# Fitting a helical minibinder to the peroxiredoxin OsmC

How does a small protein cover a greasy surface while also satisfying the charges around it? That is the problem posed by this site on the bacterial peroxiredoxin OsmC, where leucine, proline and alanine lie near arginine, lysine and glutamate. We approach it with an 80-residue minibinder that presents two helices. Every structure and outcome here is a computed prediction, with no affinity measurement behind it.

Target sequence: MEKSGSAVWSGGLQDGKGNISTGSGVLDNVPYGFNARFEQGPGTNPEELIGAAHAACFTMALSGKLGEAGMRANALMTTAKVTLDKVDGEYAITAIHLNLIASIPGANRAAFEDAAMQAKLGCPVSKLLNARITLETRLDN

Starting binder: GGSSSSLSESEKRMEIEFIEAASAQLVAAINAAIASLEAMVEAAGGDDDDAKAMIRFLRRLRKRAAKERDKQIEEVEASS

The two are predicted to dock like this:
Amino acid sequence: MEKSGSAVWSGGLQDGKGNISTGSGVLDNVPYGFNARFEQGPGTNPEELIGAAHAACFTMALSGKLGEAGMRANALMTTAKVTLDKVDGEYAITAIHLNLIASIPGANRAAFEDAAMQAKLGCPVSKLLNARITLETRLDN
Amino acid sequence: GGSSSSLSESEKRMEIEFIEAASAQLVAAINAAIASLEAMVEAAGGDDDDAKAMIRFLRRLRKRAAKERDKQIEEVEASS
């Protein structure tokens, strides 16, 4: 039950506006609309939602791997760029690029990079998406 | 056991909880996207083939997410 998504819409298709929420509160009344679906305007779209879920999964996995290596981040900021293509009339995710900016005072760079690679490969959403996933990192230690 | 030194069992529980949380967050995002797209299709009188294709993709992804969650949990439980 707590794993729900919902939407509210008012107005017509092109001049209306909608908002989406999740039962967990991760999304809370976030704009979603016709223009955002296709043109990267205000609001969100399916690829951004999938990207946010993947970035969250990766960042949580990374926090765990860092802890196993004795590191605690001040901040982890991950963005996921999802490439969604139509192949023979059907949508597929063909690529995801993860960009991580991390602030971890005193971090060992090799250990950090290893933890980030493990999180990319091991997070549950990475395994699910069956897409080409690339990772770029920046560490402020 | 109730020993604090049962690290393998504790690690399994944490991993399962993480798998479930990650799956739930993805599914909630998918459900929200489907709901919005269904509203758009209805407002268009059913004449939005691209939105319908996206809904089909999202439904496939949701089904795959549930299957993958169960598989990953089973693999963790079987690991020791």
């Amino acid at each position: 039950m707590e794993k729900s998504g919902s939407a509210v819409w008012s107005g017509g298709l092109q001049d209306g506006k909608g908002n989406i929420s999740t039962g967990s509160g991760v999304l809370d009344n976030v704009p979603y609309g016709f223009n955002a679906r296709f043109e990267q305007g205000p609001g969100t779209n399916p690829e951004e939602l999938i990207g946010a879920a993947h970035a969250a999964c990766f960042t949580m996995a990374l926090s765990g791997k860092l802890g196993e290596a004795g590191m605690r981040a001040n901040a982890l900021m991950t963005t996921a760029k999802v490439t969604l293509d139509k192949v023979d009339g059907e949508y597929a995710i063909t690529a995801i690029h993860l960009n991580l900016i991390a602030s971890i005072p005193g971090a060992n760079r090799a250990a950090f990079e290893d933890a980030a690679m493990q999180a990319k490969l091991g997070c549950p959403v990475s395994k699910l998406l069956n897409a080409r996933i690339t990772l770029e990192t920046r560490l402020d230690n | 056991g109730g020993s604090s030194s049962s690290l393998s069992e504790s690690e399994k529980r944490m991993e399962i909880e993480f798998i479930e949380a990650a799956s739930a967050q993805l599914v909630a995002a998918i459900n929200a996207a489907i709901a919005s797209l269904e509203a758009m299709v209805e407002a268009a009188g059913g004449d939005d083939d691209d939105a319908k294709a996206m809904i089909r993709f999202l439904r496939r992804l949701r089904k795959r997410a549930a299957k993958e969650r169960d598989k990953q949990i089973e693999e963790v439980e079987a690991s020791s």

A script chooses the changes, always to the binder. We compare each candidate with the parent, the best design up to that point.

## 1. A53D

We begin in the binder's second helix, where A53 rests against target Y91. With aspartate here, predicted binding is about the same. D53 keeps the tyrosine contact and forms a salt bridge with target K86, while binder F57 loses touch with target I50. Gain and loss may cancel, and the parent stays.

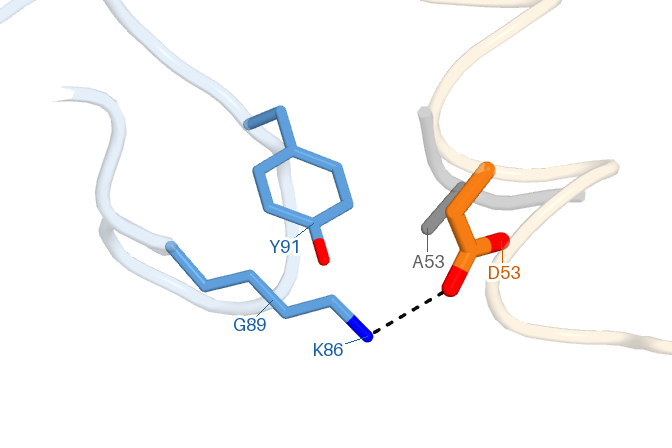
A53D beside target K86, G89 and Y91, with the old side chain in gray, the new one in orange and target residues in blue. Dashes in these pictures mark polar contacts in a single prediction; the discussion ignores those that don't recur across predictions.

## 2. A22E

Binder A22, in the first helix, sits against target C57 and P124. The predicted effect of glutamate is strongly negative, and no reliable pose emerges. The likely trouble is that a long, charged side chain enters a snug nonpolar space with nothing to compensate for the water it sheds.

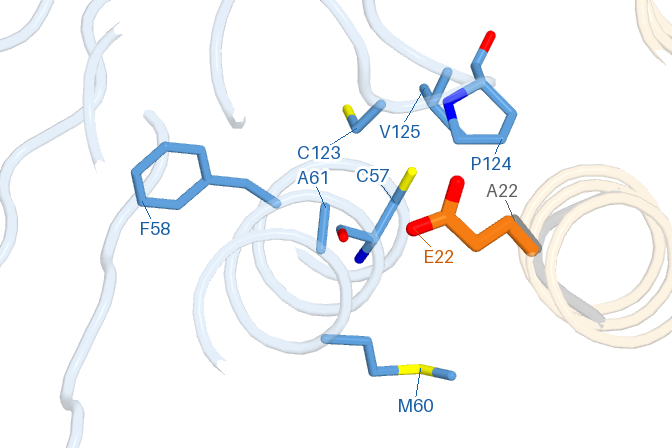
A22E laid onto the parent's pose, near target C57, M60, P124 and V125.

## 3. D50I

In the second helix, binder D50 forms salt bridges with target R37 and K86, and both hydrogen-bonds to and leans on target Y91. With isoleucine, the modelled interface deteriorates sharply, leaving the binder's placement uncertain. A hydrocarbon can supply neither the charge nor the hydrogen bond, which probably explains the loss.

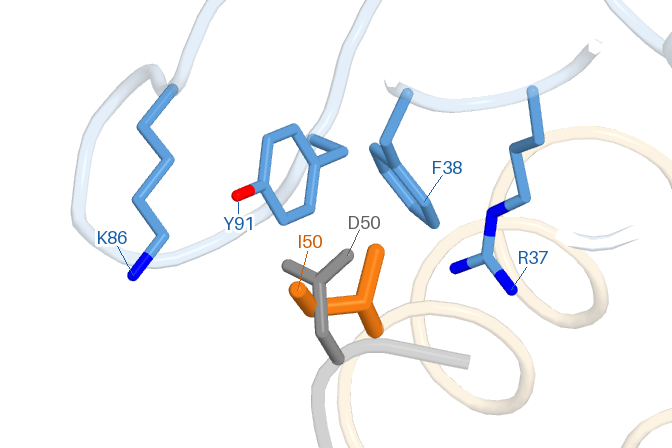
D50I among target R37, F38, K86 and Y91.

## 4. D50E

Now the same aspartate, with its links to target R37, K86 and Y91, becomes glutamate. The predicted effect is neutral. E50 retains the K86 salt bridge and Y91 hydrogen bond but gives up R37 and the packing on Y91; binder R64 also stops packing against target L128. Keeping a carboxylate appears to matter more than keeping every partner. The parent remains.

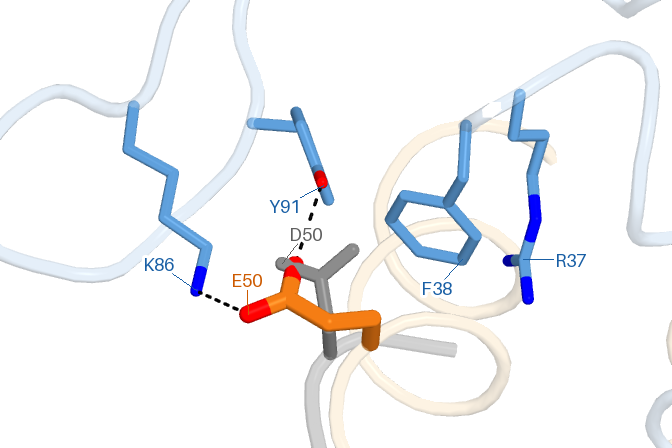
D50E with target R37, F38, K86 and Y91.

## 5. A39E

Binder A39 lies against target W9, late in the first helix. Glutamate leaves predicted binding essentially unchanged, so it is not adopted. E39 only grazes target A7, and binder F18, M40 and R64 lose contact with target C57, L13 and L128, respectively. This position may tolerate charge because it lies near the interface's edge.

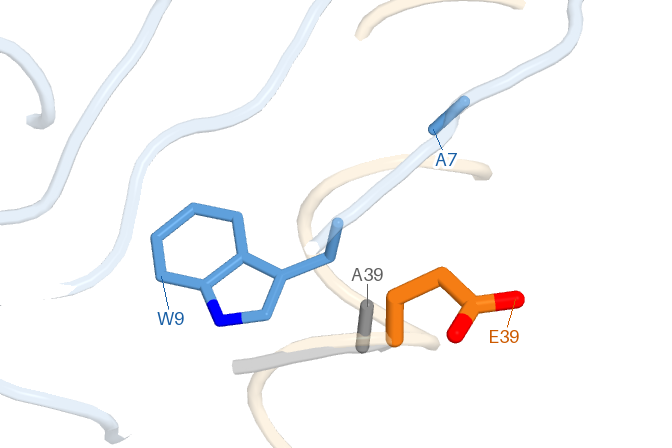
A39E near target A7 and W9.

## 6. A28V + A51S + A65D

Binder A28, in the first helix, contacts target T22; in the second, A51 and A65 just brush target R37 and L128. Predicted binding is much weaker, with no dependable pose. Valine might crowd the target, or aspartate might sit poorly near leucine, but we cannot separate these changes.

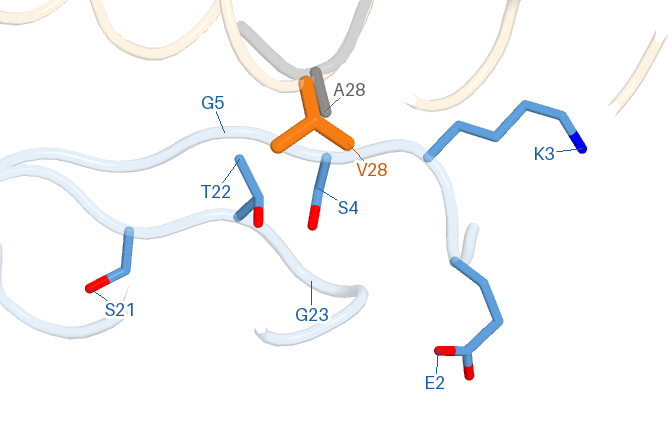
A28V laid onto the parent's pose, near target K3, G5, S21 and T22.

## 7. A29M

Midway along the first helix, binder A29 touches target L49. With methionine, the modelled interface improves. The partner is still L49, so the gain probably comes from a longer, flexible side chain covering that nonpolar surface more fully. This candidate becomes the parent.

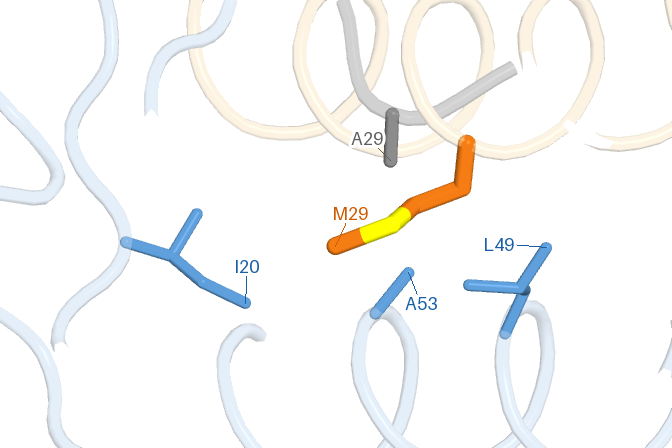
A29M with target I20, L49 and A53.

## 8. A21N + Q25F + A66P

Binder A21 and Q25 lie in the first helix and A66 in the second, and none has a persistent target contact. The predicted effect is positive. F25 now lies on target A53 and A56, whose small side chains plausibly leave room for a ring, while N21 and P66 make no lasting contact. Binder L37 also packs against target R37, and binder L61 against target L128.

Phenylalanine is a tempting explanation, but it is not tested alone, and proline could alter the helix. All three changes carry forward.

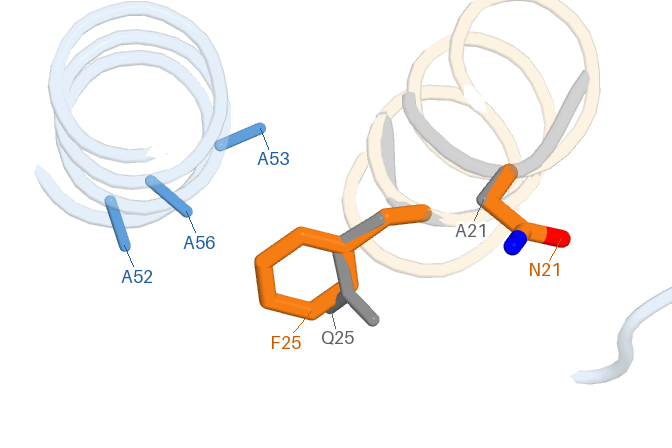
Q25F and A21N near target A52, A53 and A56, with the old binder laid onto the new pose.

## 9. E68D

Binder E68, in the second helix, lies along target K127 and L128. Shortening it to aspartate has a large negative predicted effect, and the pose becomes unreliable. The charge is the same, so reach may matter, as may aspartate's poorer fit to a helix. We keep glutamate.

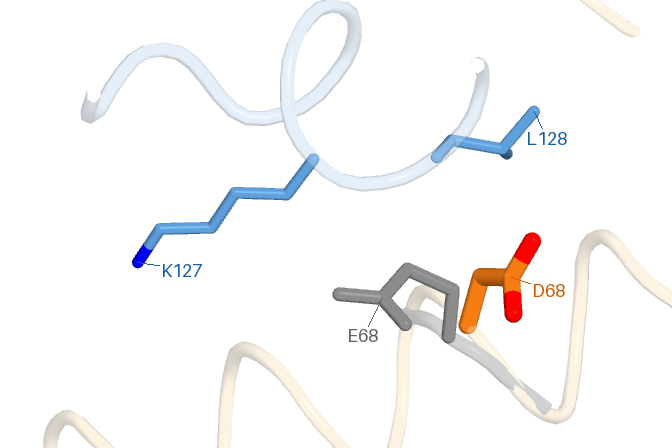
E68D laid onto the parent's pose, beside target K127 and L128.

## 10. D50L

We return to binder D50, still engaged with target R37, K86 and Y91. With leucine, predicted binding is far weaker, and no convincing pose is found. Leucine suits helices well, which points to the missing carboxylate as the likely cause.

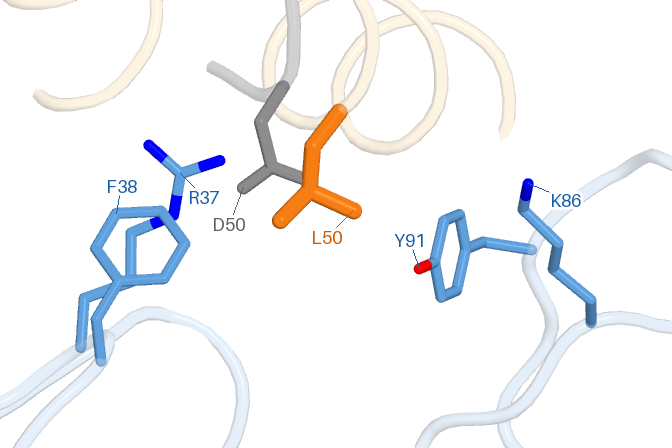
D50L among target R37, F38, K86 and Y91.

## 11. N31S + A35I + A53Q

Binder N31 hydrogen-bonds to the backbone of target K3, binder A35 touches target S6, and binder A53 meets target Y91. The modelled interface deteriorates. S31 has no stable partner, I35 contacts target G5, and Q53 keeps Y91 while hydrogen-bonding to target K86.

Elsewhere, binder L26 and A43 gain target V125 and L13, but binder M40 leaves target W9, M54 leaves target P46, and R60 loses its hydrogen bond to target Y91's backbone. The losses seem to outweigh the gains, though no single change can be blamed.

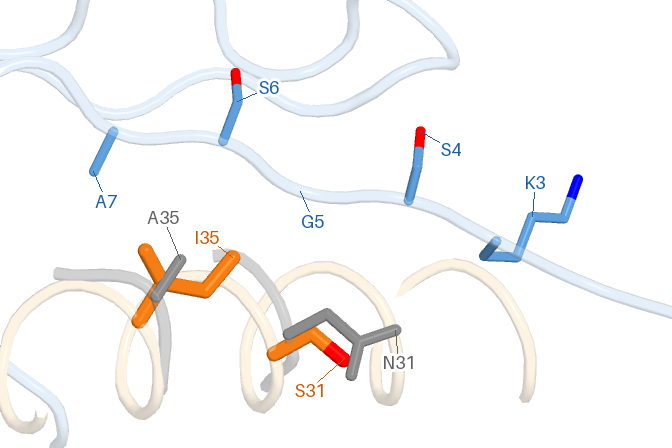
A35I and N31S along target K3 through A7.

## 12. S23I

Binder S23, in the first helix, has no consistent contact with the target. Isoleucine makes predicted binding stronger. I23 settles against target P124 and L128, and binder L26 regains target V125. A nonpolar side chain apparently covers greasy surface that serine leaves unused. This is our new parent.

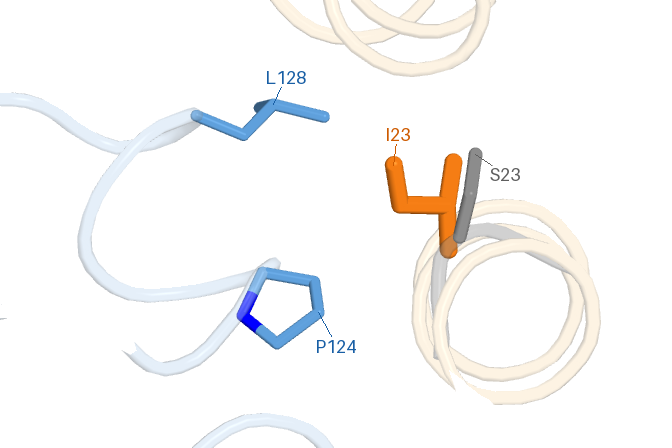
S23I with target P124 and L128.

## 13. D50I

On this parent, isoleucine again replaces the binder aspartate that holds target R37, K86 and Y91. The predicted effect is negative, though less severe than before. I50 only skims R37 and Y91, and the polar links are gone. Added packing elsewhere may cushion the loss, but aspartate stays.

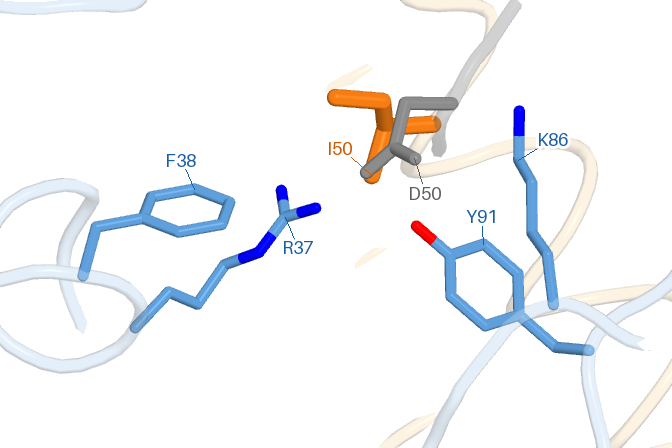
D50I on the current parent, with target R37, F38, K86 and Y91.

## 14. I19V + A35P + R56K

Binder I19 contacts target P124, binder A35 contacts target S6 and A7, and binder R56 forms a salt bridge with target E90. Predicted binding is weaker. V19 and K56 keep their partners and binder L58 gains target P46, but P35 makes no lasting contact. Proline may disturb the first helix, although this combination cannot establish that.

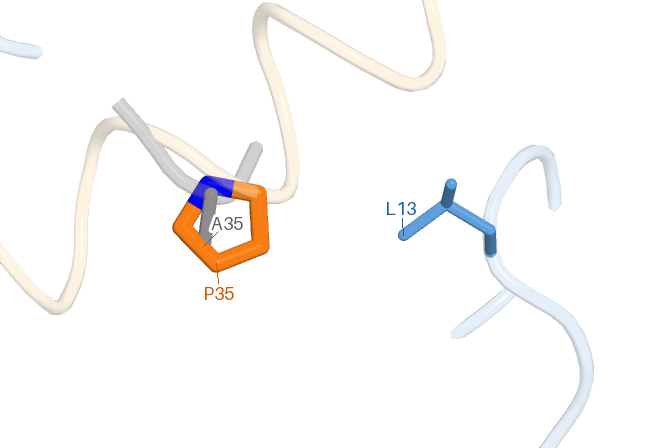
A35P with target L13, the old binder laid onto the new pose.

## 15. R56V

Here valine replaces binder R56, the second-helix arginine paired with target E90. The modelled interface holds level, even though V56 finds no regular partner. That salt bridge seems dispensable, perhaps because binder R60 also pairs with E90. Without a gain, the parent stands.

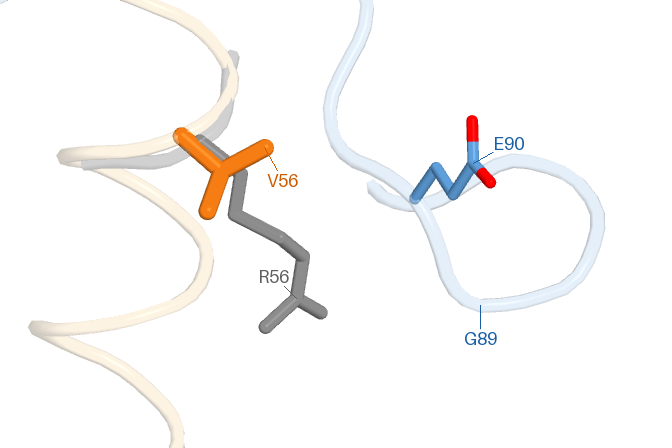
R56V near target G89 and E90.

## 16. A44K

Near the end of the first helix, binder A44 makes only glancing contact with target L13. Lysine makes no appreciable difference to predicted binding. K44 does rest on L13, presumably through its hydrocarbon stem, but this peripheral contact seems to add little. We retain alanine.

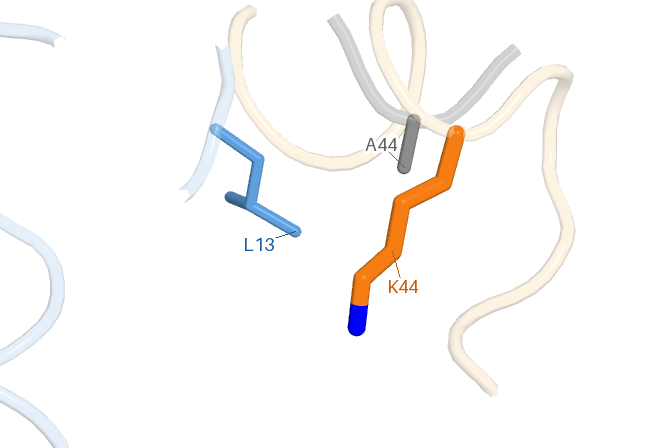
A44K beside target L13.

## 17. M40I

Binder M40 reaches from the first helix to target W9, L13 and F34. With isoleucine, predicted binding stays about where it is. Yet I40 keeps no steady hold on the target. The contacts do not explain why losing them costs so little, and methionine remains in the parent.

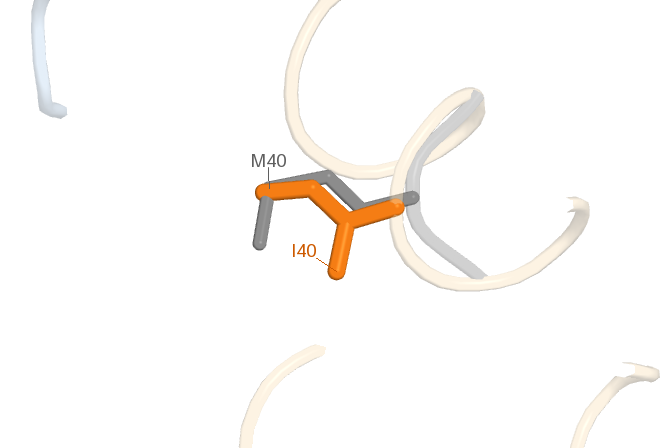
M40I with the old binder laid onto the new pose and no target residue near enough to draw.

## 18. F18W + F25L + L58Y

Binder F18 covers target C57, M60, A61 and P124; binder F25 covers target V26, A53 and A56; and binder L58 lightly touches target I50. The modelled interface deteriorates greatly.

W18 trades target C57 for C123, L25 keeps only target A53, and Y58 meets target P46 and I50. Binder M29 and L37 gain target A53 and P46, respectively. Poorer fit at 18 or lost coverage at 25 could be responsible, but neither is isolated. New contacts alone do not ensure a better prediction.

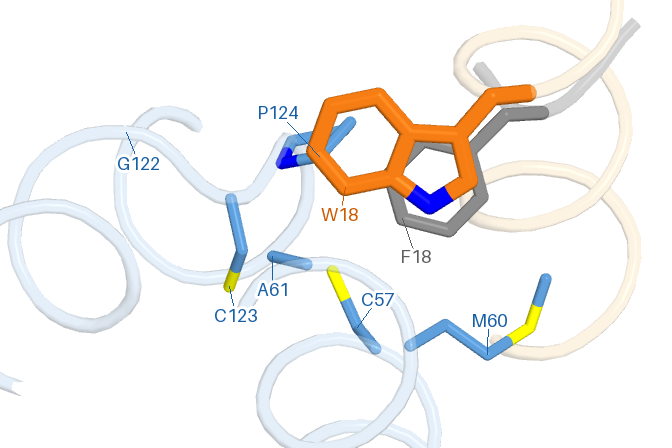
F18W with target C57, M60, A61, C123 and P124.

## What the predictions favor

The best design is candidate 12, carrying A21N + S23I + Q25F + A29M + A66P. Its predicted binding is much stronger than the starting binder's, and its interface is modelled with confidence.

Final binder: GGSSSSLSESEKRMEIEFIENAIAFLVAMINAAIASLEAMVEAAGGDDDDAKAMIRFLRRLRKRAPKERDKQIEEVEASS

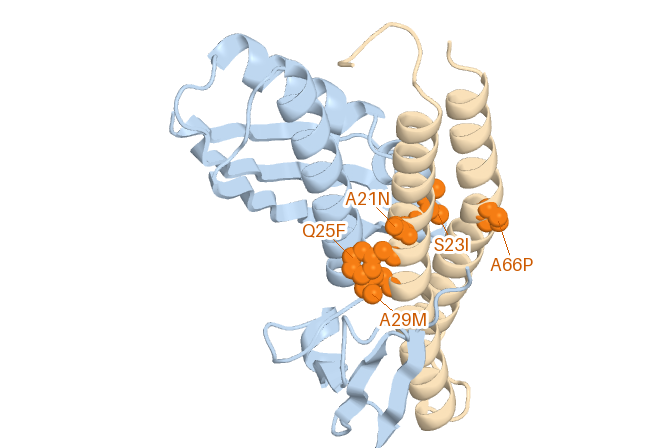
The final complex, with the target in pale blue, the binder in pale orange and side chains that differ from the start as orange spheres.

The predictions favor broad nonpolar coverage from the first helix. Binder F18, I19 and a small A22 gather around target P124, and binder L26 meets target I50, A53, V125 and L128. Isoleucine at binder position 23 and methionine at 29 each help on their own. Phenylalanine at 25 fits over the target's alanines, though its support comes only from combined changes.

On the second helix, the predictions favor a carboxylate at binder position 50, facing target K86 and Y91, and glutamate at 68, alongside target K127 and L128. Binder M54 and F57 add nonpolar contact around target L84 and Y91, but are never varied. Binder positions 39, 40, 44, 53 and 56 each tolerate a change without clear benefit.

What the models disfavor is glutamate in the tight space at binder position 22, a hydrocarbon in place of the acid at 50, and shortening to aspartate at 68. This target is predicted to prefer nonpolar side chains sized to its greasy surface, with an acid held against its basic patch.